The target was a DUF2513 domain-containing protein from Hyphomicrobiales.

Target sequence: MKRDMDLVRKILIAIENSVDDEPGTIDLPHDDYNDVTVFQHVRLMHEGNLIHAVEGRGFDKSAPWYPHSLTWHGHDFLDAVRDDAIWARVRMREKESGYTLPLEGLYQLAIFELNNKLGLIGG

Starting minibinder: DEEKEVSRFARKIGYFQMRYVETGEPPKRLRRFSPSQKRFLRYFYEFLKTHSIDEEEKALEFFRSKLDPKNPEERIQYRALKLFLRRYRESQ

Modelled complex:
């Protein structure tokens, strides 16, 4: 399964917006993505230290994963990519490059786009 | 649509069943739950205190007397319970 960074961003947003909610009550984008894909992304994001999550026990082959909260690293990433215009430009530049960027590459590109938008040094 | 809402609530039932197994206590922070959904959760925990989740027909009978099929939200809750119980049985 290839990681879908648009789904990763949506999951981060959903978790941030659910302050103080029970993990299993966070509405994830199951309407737009099949359940297996969503749960596997939660698992991978947990393993990658973007979020805290718990594995659900025991009722199908695609064990559910319930996100709990963002890690400090997850917050930093989301802060860089939360803005729709920034994210759209980051994804456009990734496509134009012909490369698939790792998480750190997307983060650095988002920071560049933010600095450029703000007119800061070097931008 | 109603099918997507049924699937969403069935996932929530699964979470609450797991949480009951681990803690025995109902959750306290349900800001985004409607009064009807909170009432469903109270019934669900009431059932689990005296029955196993394996008792599918008893669970369905228990909720049949408490939920109104003419109420769209309660119809979704009942359908979600059926879906969860079927998935649970099939996973055993």
């Amino acid at each position: 399964m290839k990681r879908d960074m648009d789904l990763v961003r949506k999951i981060l947003i959903a978790i941030e917006n659910s302050v103080d909610d029970e993990p299993g009550t966070i509405d994830l984008p199951h309407d737009d993505y099949n359940d297996v894909t969503v749960f596997q992304h939660v698992r991978l994001m947990h393993e990658g230290n973007l979020i805290h999550a718990v594995e659900g026990r025991g009722f199908d082959k695609s064990a559910p994963w319930y996100p709990h909260s963002l890690t400090w690293h997850g917050h930093d990433f989301l802060d860089a990519v939360r803005d729709d215009a920034i994210w759209a430009r980051v994804r456009m530049r990734e496509k134009e490059s012909g490369y698939t960027l790792p998480l750190e590459g997307l983060y650095q590109l988002a920071i560049f786009e933010l600095n450029n938008k703000l007119g800061l040094i070097g931008g | 649509d109603e099918e997507k809402e049924v699937s969403r609530f069935a996932r929530k039932i699964g979470y609450f069943q797991m949480r009951y197994v681990e803690t025995g206590e109902p959750p306290k922070r349900l800001r985004r739950f409607s009064p009807s959904q909170k009432r469903f959760l109270r019934y669900f925990y009431e059932f689990l205190k005296t029955h196993s989740i394996d008792e599918e027909e008893k669970a369905l009978e228990f909720f049949r007397s408490k939920l109104d099929p003419k109420n769209p939200e309660e119809r979704i809750q009942y359908r979600a319970l059926k879906l969860f119980l079927r998935r649970y049985r099939e996973s055993q």

Nothing was measured in a lab: all structures and effects below were computed predictions.

The first step was Arg32Glu, in a binder loop where the arginine formed a salt bridge with target Asp21 and a hydrogen bond to the backbone of target Asn17. Predicted binding was reduced, and the starting design remained the parent sequence. The variant could not be placed reliably, perhaps because the acidic target loop around Asp21 repelled the glutamate.

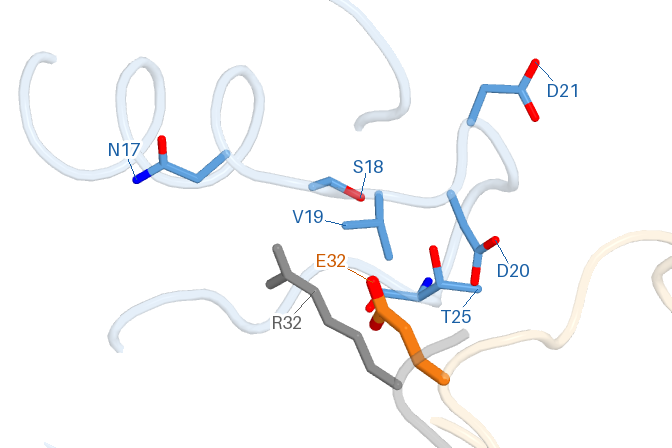
Arg32Glu near target Asn17 and Asp21, with the old side chain gray, the new one orange and target residues blue. Each close-up shows one of several predicted models, with close polar atoms joined by dashes; some don't hold up in repeat predictions, and the text doesn't count them.

The next step paired Tyr15Thr with Phe33Tyr. Tyr15, in helix 1, hydrogen-bonded to target Glu22 and lay against target Pro23, Gly24 and Tyr66, while loop residue Phe33 rested on target Thr25. The modelled interaction got much weaker, and both changes were dropped. No dependable pose emerged, and either the lost ring or the added hydroxyl could have been responsible.

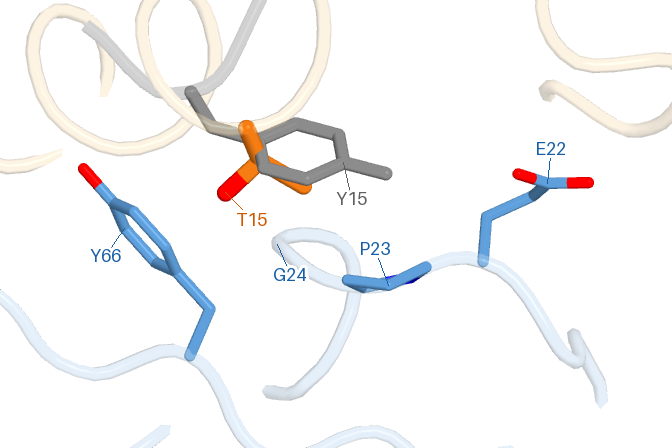
Tyr15Thr with target Glu22, Pro23, Gly24 and Tyr66.

Tyr15Trp put a larger ring in place of the tyrosine that spanned target Glu22 to Gly24 and Tyr66. Predicted affinity was far lower, so tyrosine stayed. The binding geometry became uncertain, suggesting that this site needed tyrosine's shape or hydroxyl rather than just an aromatic ring.

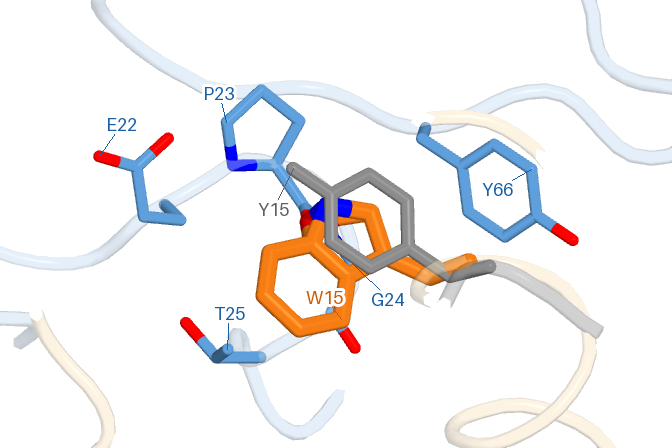
Tyr15Trp beside target Glu22 to Thr25 and Tyr66.

Arg11Phe replaced a helix 1 arginine that leaned on target His30 and paired with target Asp35. Predicted binding improved, and the change entered the parent sequence. Phe11 sat against target Asp35, Phe39 and Pro64, with a backbone hydrogen bond to target Tyr66. Covering this partly nonpolar patch with a ring was probably worth more than the salt bridge.

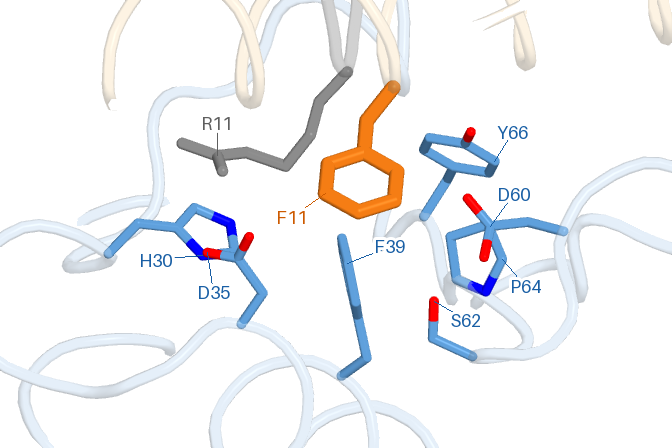
Arg11Phe among target His30, Asp35, Phe39, Pro64 and Tyr66.

Glu90Leu altered a helix 4 residue with no consistent target contact. The change was predicted to impair binding and was discarded. Leucine made no lasting contact either, while binder Arg19 lost its packing against target Glu22. The contacts did not explain how these were connected.

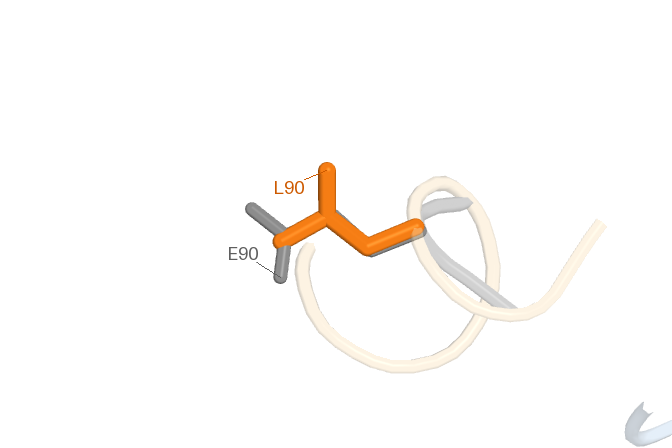
Glu90Leu, with the old binder overlaid on the new pose and no target residue near enough to draw.

Arg19Leu and Arg87Asn came together, replacing arginines in helices 1 and 4 that formed salt bridges with target Glu22 and Asp60, respectively. Predicted binding was sharply reduced, and both arginines were retained. The complex had no well-defined arrangement. Lost charge pairing was a likely cause, though neither change was tested alone.

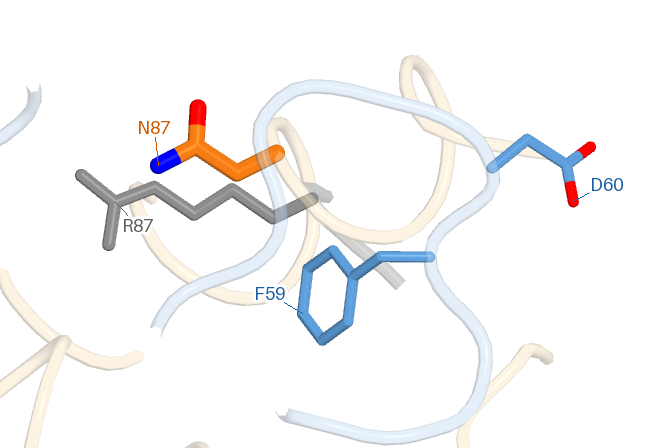
Arg87Asn next to target Phe59 and Asp60.

Arg31Lys kept the positive charge of a loop residue that was salt-bridged to target Asp21. Predicted binding was essentially unchanged, and the parent sequence stood. Lysine made a backbone hydrogen bond with Asp21 instead, while binder Phe16 and Arg19 lost packing against target Thr25 and Glu22, respectively. This particular salt bridge appeared dispensable.

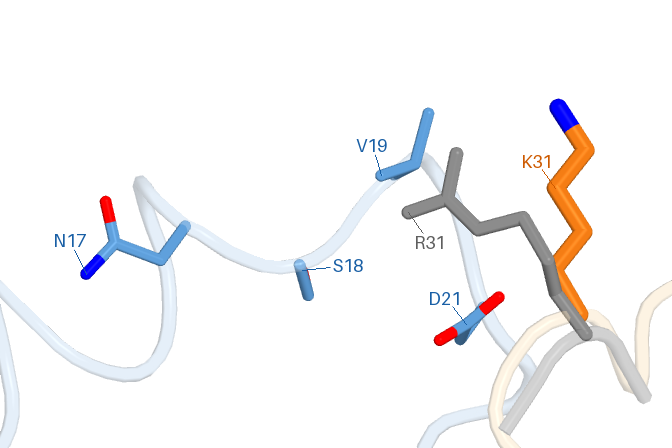
Arg31Lys alongside target Asn17, Ser18, Val19 and Asp21.

Gln17Glu added a charge in helix 1, where glutamine only grazed target Phe59. Predicted affinity stayed about level, and the change was not adopted. The glutamate did form a salt bridge with target Arg57, but the cost of taking both charges out of water may have cancelled the gain.

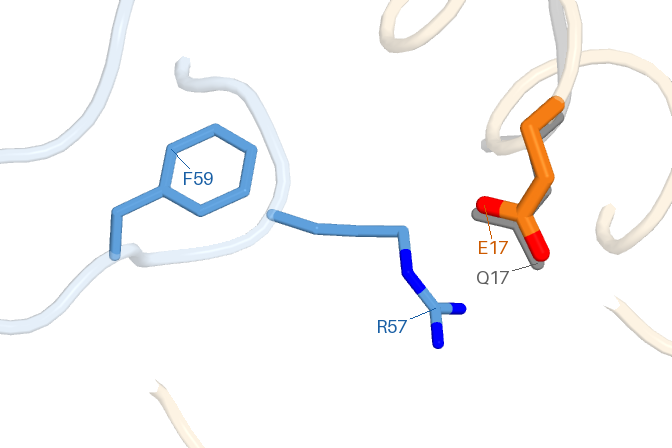
Gln17Glu with target Arg57 and Phe59.

Phe11Leu and Tyr15Asn removed neighbouring rings from helix 1, the first lying on target Asp35, Phe39 and Pro64, the second on target Pro23, Gly24 and Tyr66. The modelled interaction became far weaker, and the pair was rejected. No trustworthy pose was found. The smaller side chains probably covered too little surface, although their separate effects were unresolved.

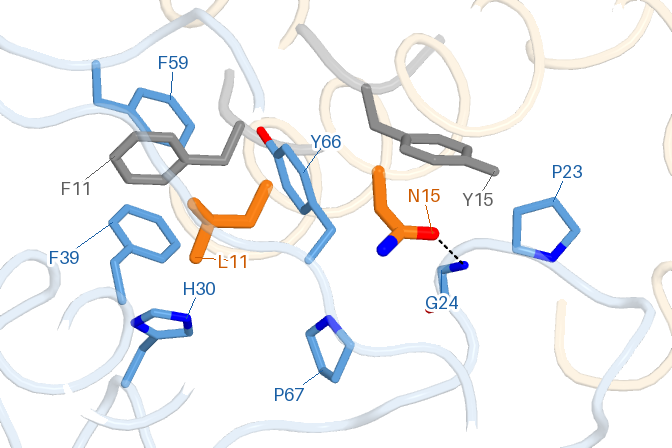
Tyr15Asn and Phe11Leu near target Pro23, Gly24, Phe39 and Tyr66.

Pro27Arg changed a loop proline that rested against target Glu22. This was predicted to impair binding severely, so proline was kept. The arginine did pack and form a salt bridge with that glutamate, but binder Arg31 traded its bridge to target Asp21 for a backbone hydrogen bond with target Asp20. Proline's rigidity may have shaped the loop in a way that a new charge pair could not replace.

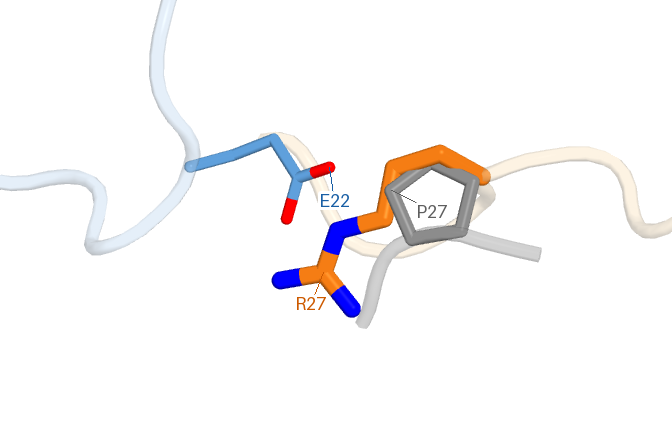
Pro27Arg beside target Glu22.

Gly14Ala added a methyl group in helix 1, where glycine lightly brushed target Phe59 and Tyr66. It made little difference to predicted binding and was left out. Alanine packed against Phe59, so there seemed to be room for a methyl but little to gain from it.

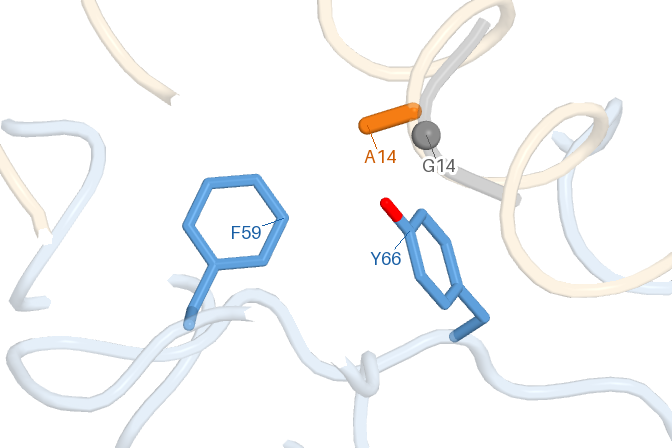
Gly14Ala with target Phe59 and Tyr66.

Phe33Tyr was then tried alone, adding a hydroxyl to the ring that lay on target Thr25. Predicted affinity was much lower, and phenylalanine stayed. The binder could not be positioned with confidence, possibly because the site had no room or partner for a hydroxyl. This change might therefore have sufficed to spoil the earlier pairing with Tyr15Thr.

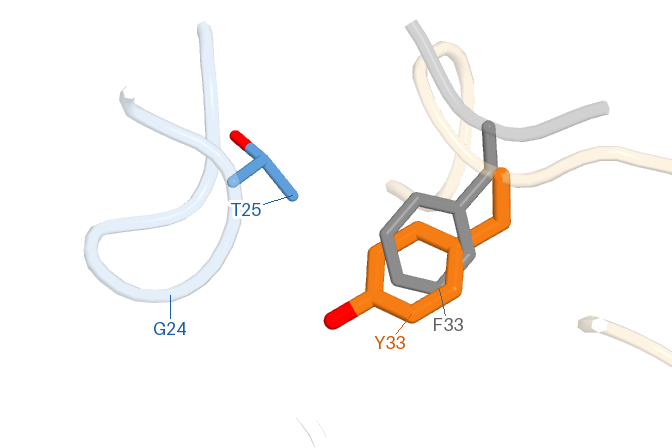
Phe33Tyr next to target Gly24 and Thr25.

Another step combined Arg8Ser with Phe11Leu in helix 1. Arg8 touched target His30 and paired with target Asp31, while Phe11 covered target Asp35, Phe39 and Pro64. The modelled interaction got weaker, and neither change was kept. Serine scarcely reached target Asp27, and leucine contacted target His30, Phe39 and Phe59 but not Pro64 or Tyr66. Either change could have caused the loss. Its smaller size hinted that Tyr15Asn had added to the damage when paired with Phe11Leu.

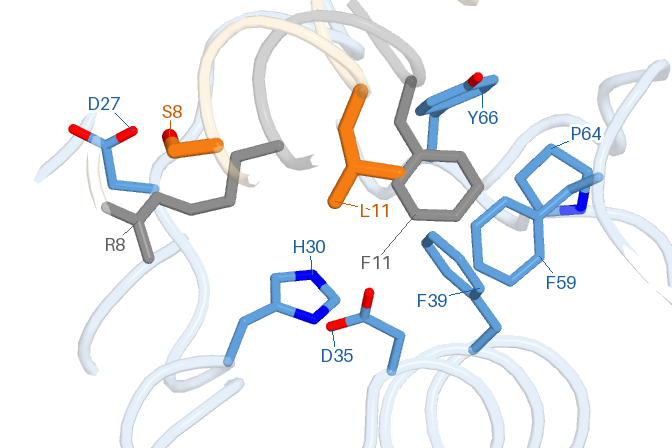
Phe11Leu and Arg8Ser among target Asp27, His30, Phe39, Phe59 and Pro64.

Arg32Asn and Lys70Ser both fell in loops. Arg32 engaged target Asp21 and the backbone of target Asn17, whereas Lys70 had no persistent partner on the target. Predicted binding was greatly improved, and both changes joined the parent sequence. Asn32 hydrogen-bonded to target Ser18, Thr25 and the Val19 backbone, and also packed against Thr25. Among other shifts, binder Tyr15 and Met18 reached target Val54 and Glu55, and binder Arg31 lost its salt bridge. A short, neutral amide plausibly fitted this polar site better than arginine, without the repulsion suspected for glutamate. That made Arg32Asn the likelier contributor, though it was never isolated.

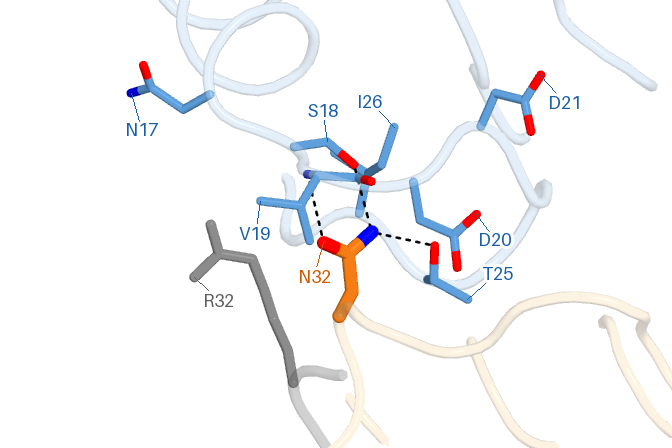
Arg32Asn amid target Asn17 to Asp21 and Thr25.

Phe44Leu, in helix 2, and Pro72Glu, in helix 4, replaced residues without stable target contacts. Predicted affinity fell steeply, and the parent sequence was retained. Neither new residue engaged the target, yet the interface shifted, with binder Tyr15 leaving target Val54 and binder Met18 leaving target Glu55 and Phe59. An effect on the binder's own fold was possible, but direct contacts gave no explanation.

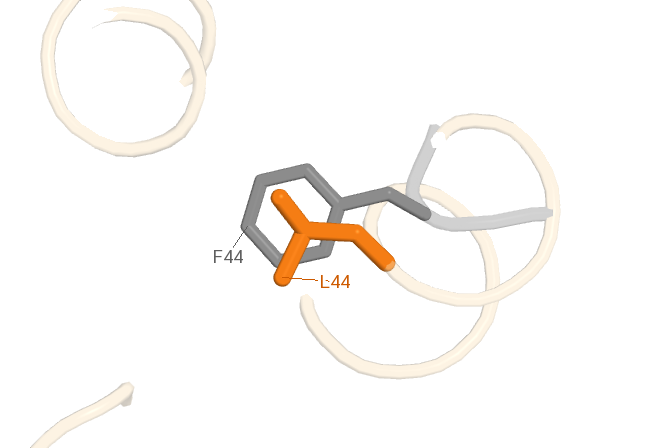
Phe44Leu, with no target residue close enough to show.

Arg8Tyr replaced the helix 1 arginine, which now lay against target Asp27 and paired with target Asp31. The modelled interaction was about as strong as before, and arginine stayed. Tyrosine settled against target Leu28 and His30, while binder Phe11 lost contact with His30. The new packing may have roughly offset the lost salt bridge.

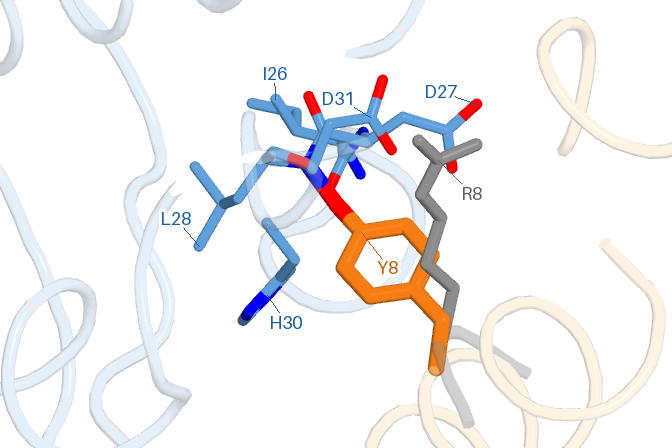
Arg8Tyr near target Asp27, Leu28, His30 and Asp31.

The best design carried Arg11Phe, Arg32Asn and Lys70Ser, and its predicted binding was far stronger than that of the starting minibinder.

Final sequence: DEEKEVSRFAFKIGYFQMRYVETGEPPKRLRNFSPSQKRFLRYFYEFLKTHSIDEEEKALEFFRSKLDPSNPEERIQYRALKLFLRRYRESQ

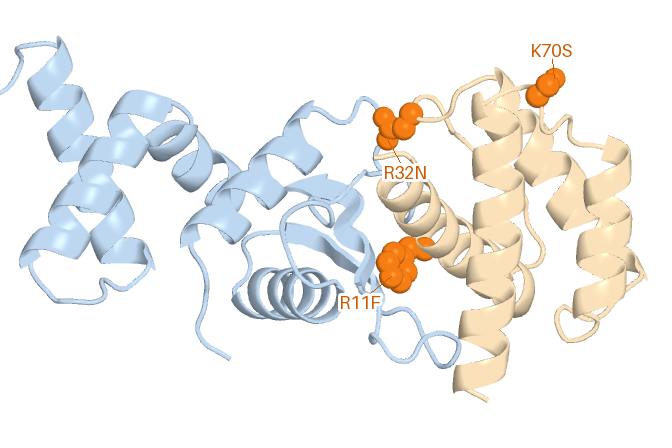
The final complex, with the target pale blue, the binder pale orange and the side chains changed from the start as orange spheres.

Against this target, the predictions favored aromatic side chains on binder helix 1: phenylalanine at 11 for target Phe39 and Pro64, and tyrosine at 15 for target Glu22 to Gly24 and Tyr66. In the following loop they favored proline at 27, phenylalanine at 33 and, probably, a small neutral amide at 32 to hydrogen-bond with target Ser18, Val19 and Thr25. Arginines at 19 and 87 matched target Glu22 and Asp60, and at least one appeared important. Positions 8, 14, 17 and 31 tolerated tyrosine, alanine, glutamate and lysine, respectively, without benefit.

The predictions disfavored an acid at 32, tryptophan at 15, a hydroxyl on the ring at 33 and arginine at 27, as well as shrinking the rings at 11 and 15 together. A new salt bridge did not by itself raise predicted affinity, and residues without steady target contact when changed, such as binder Glu90 or the Phe44 and Pro72 pair, were not automatically safe to replace.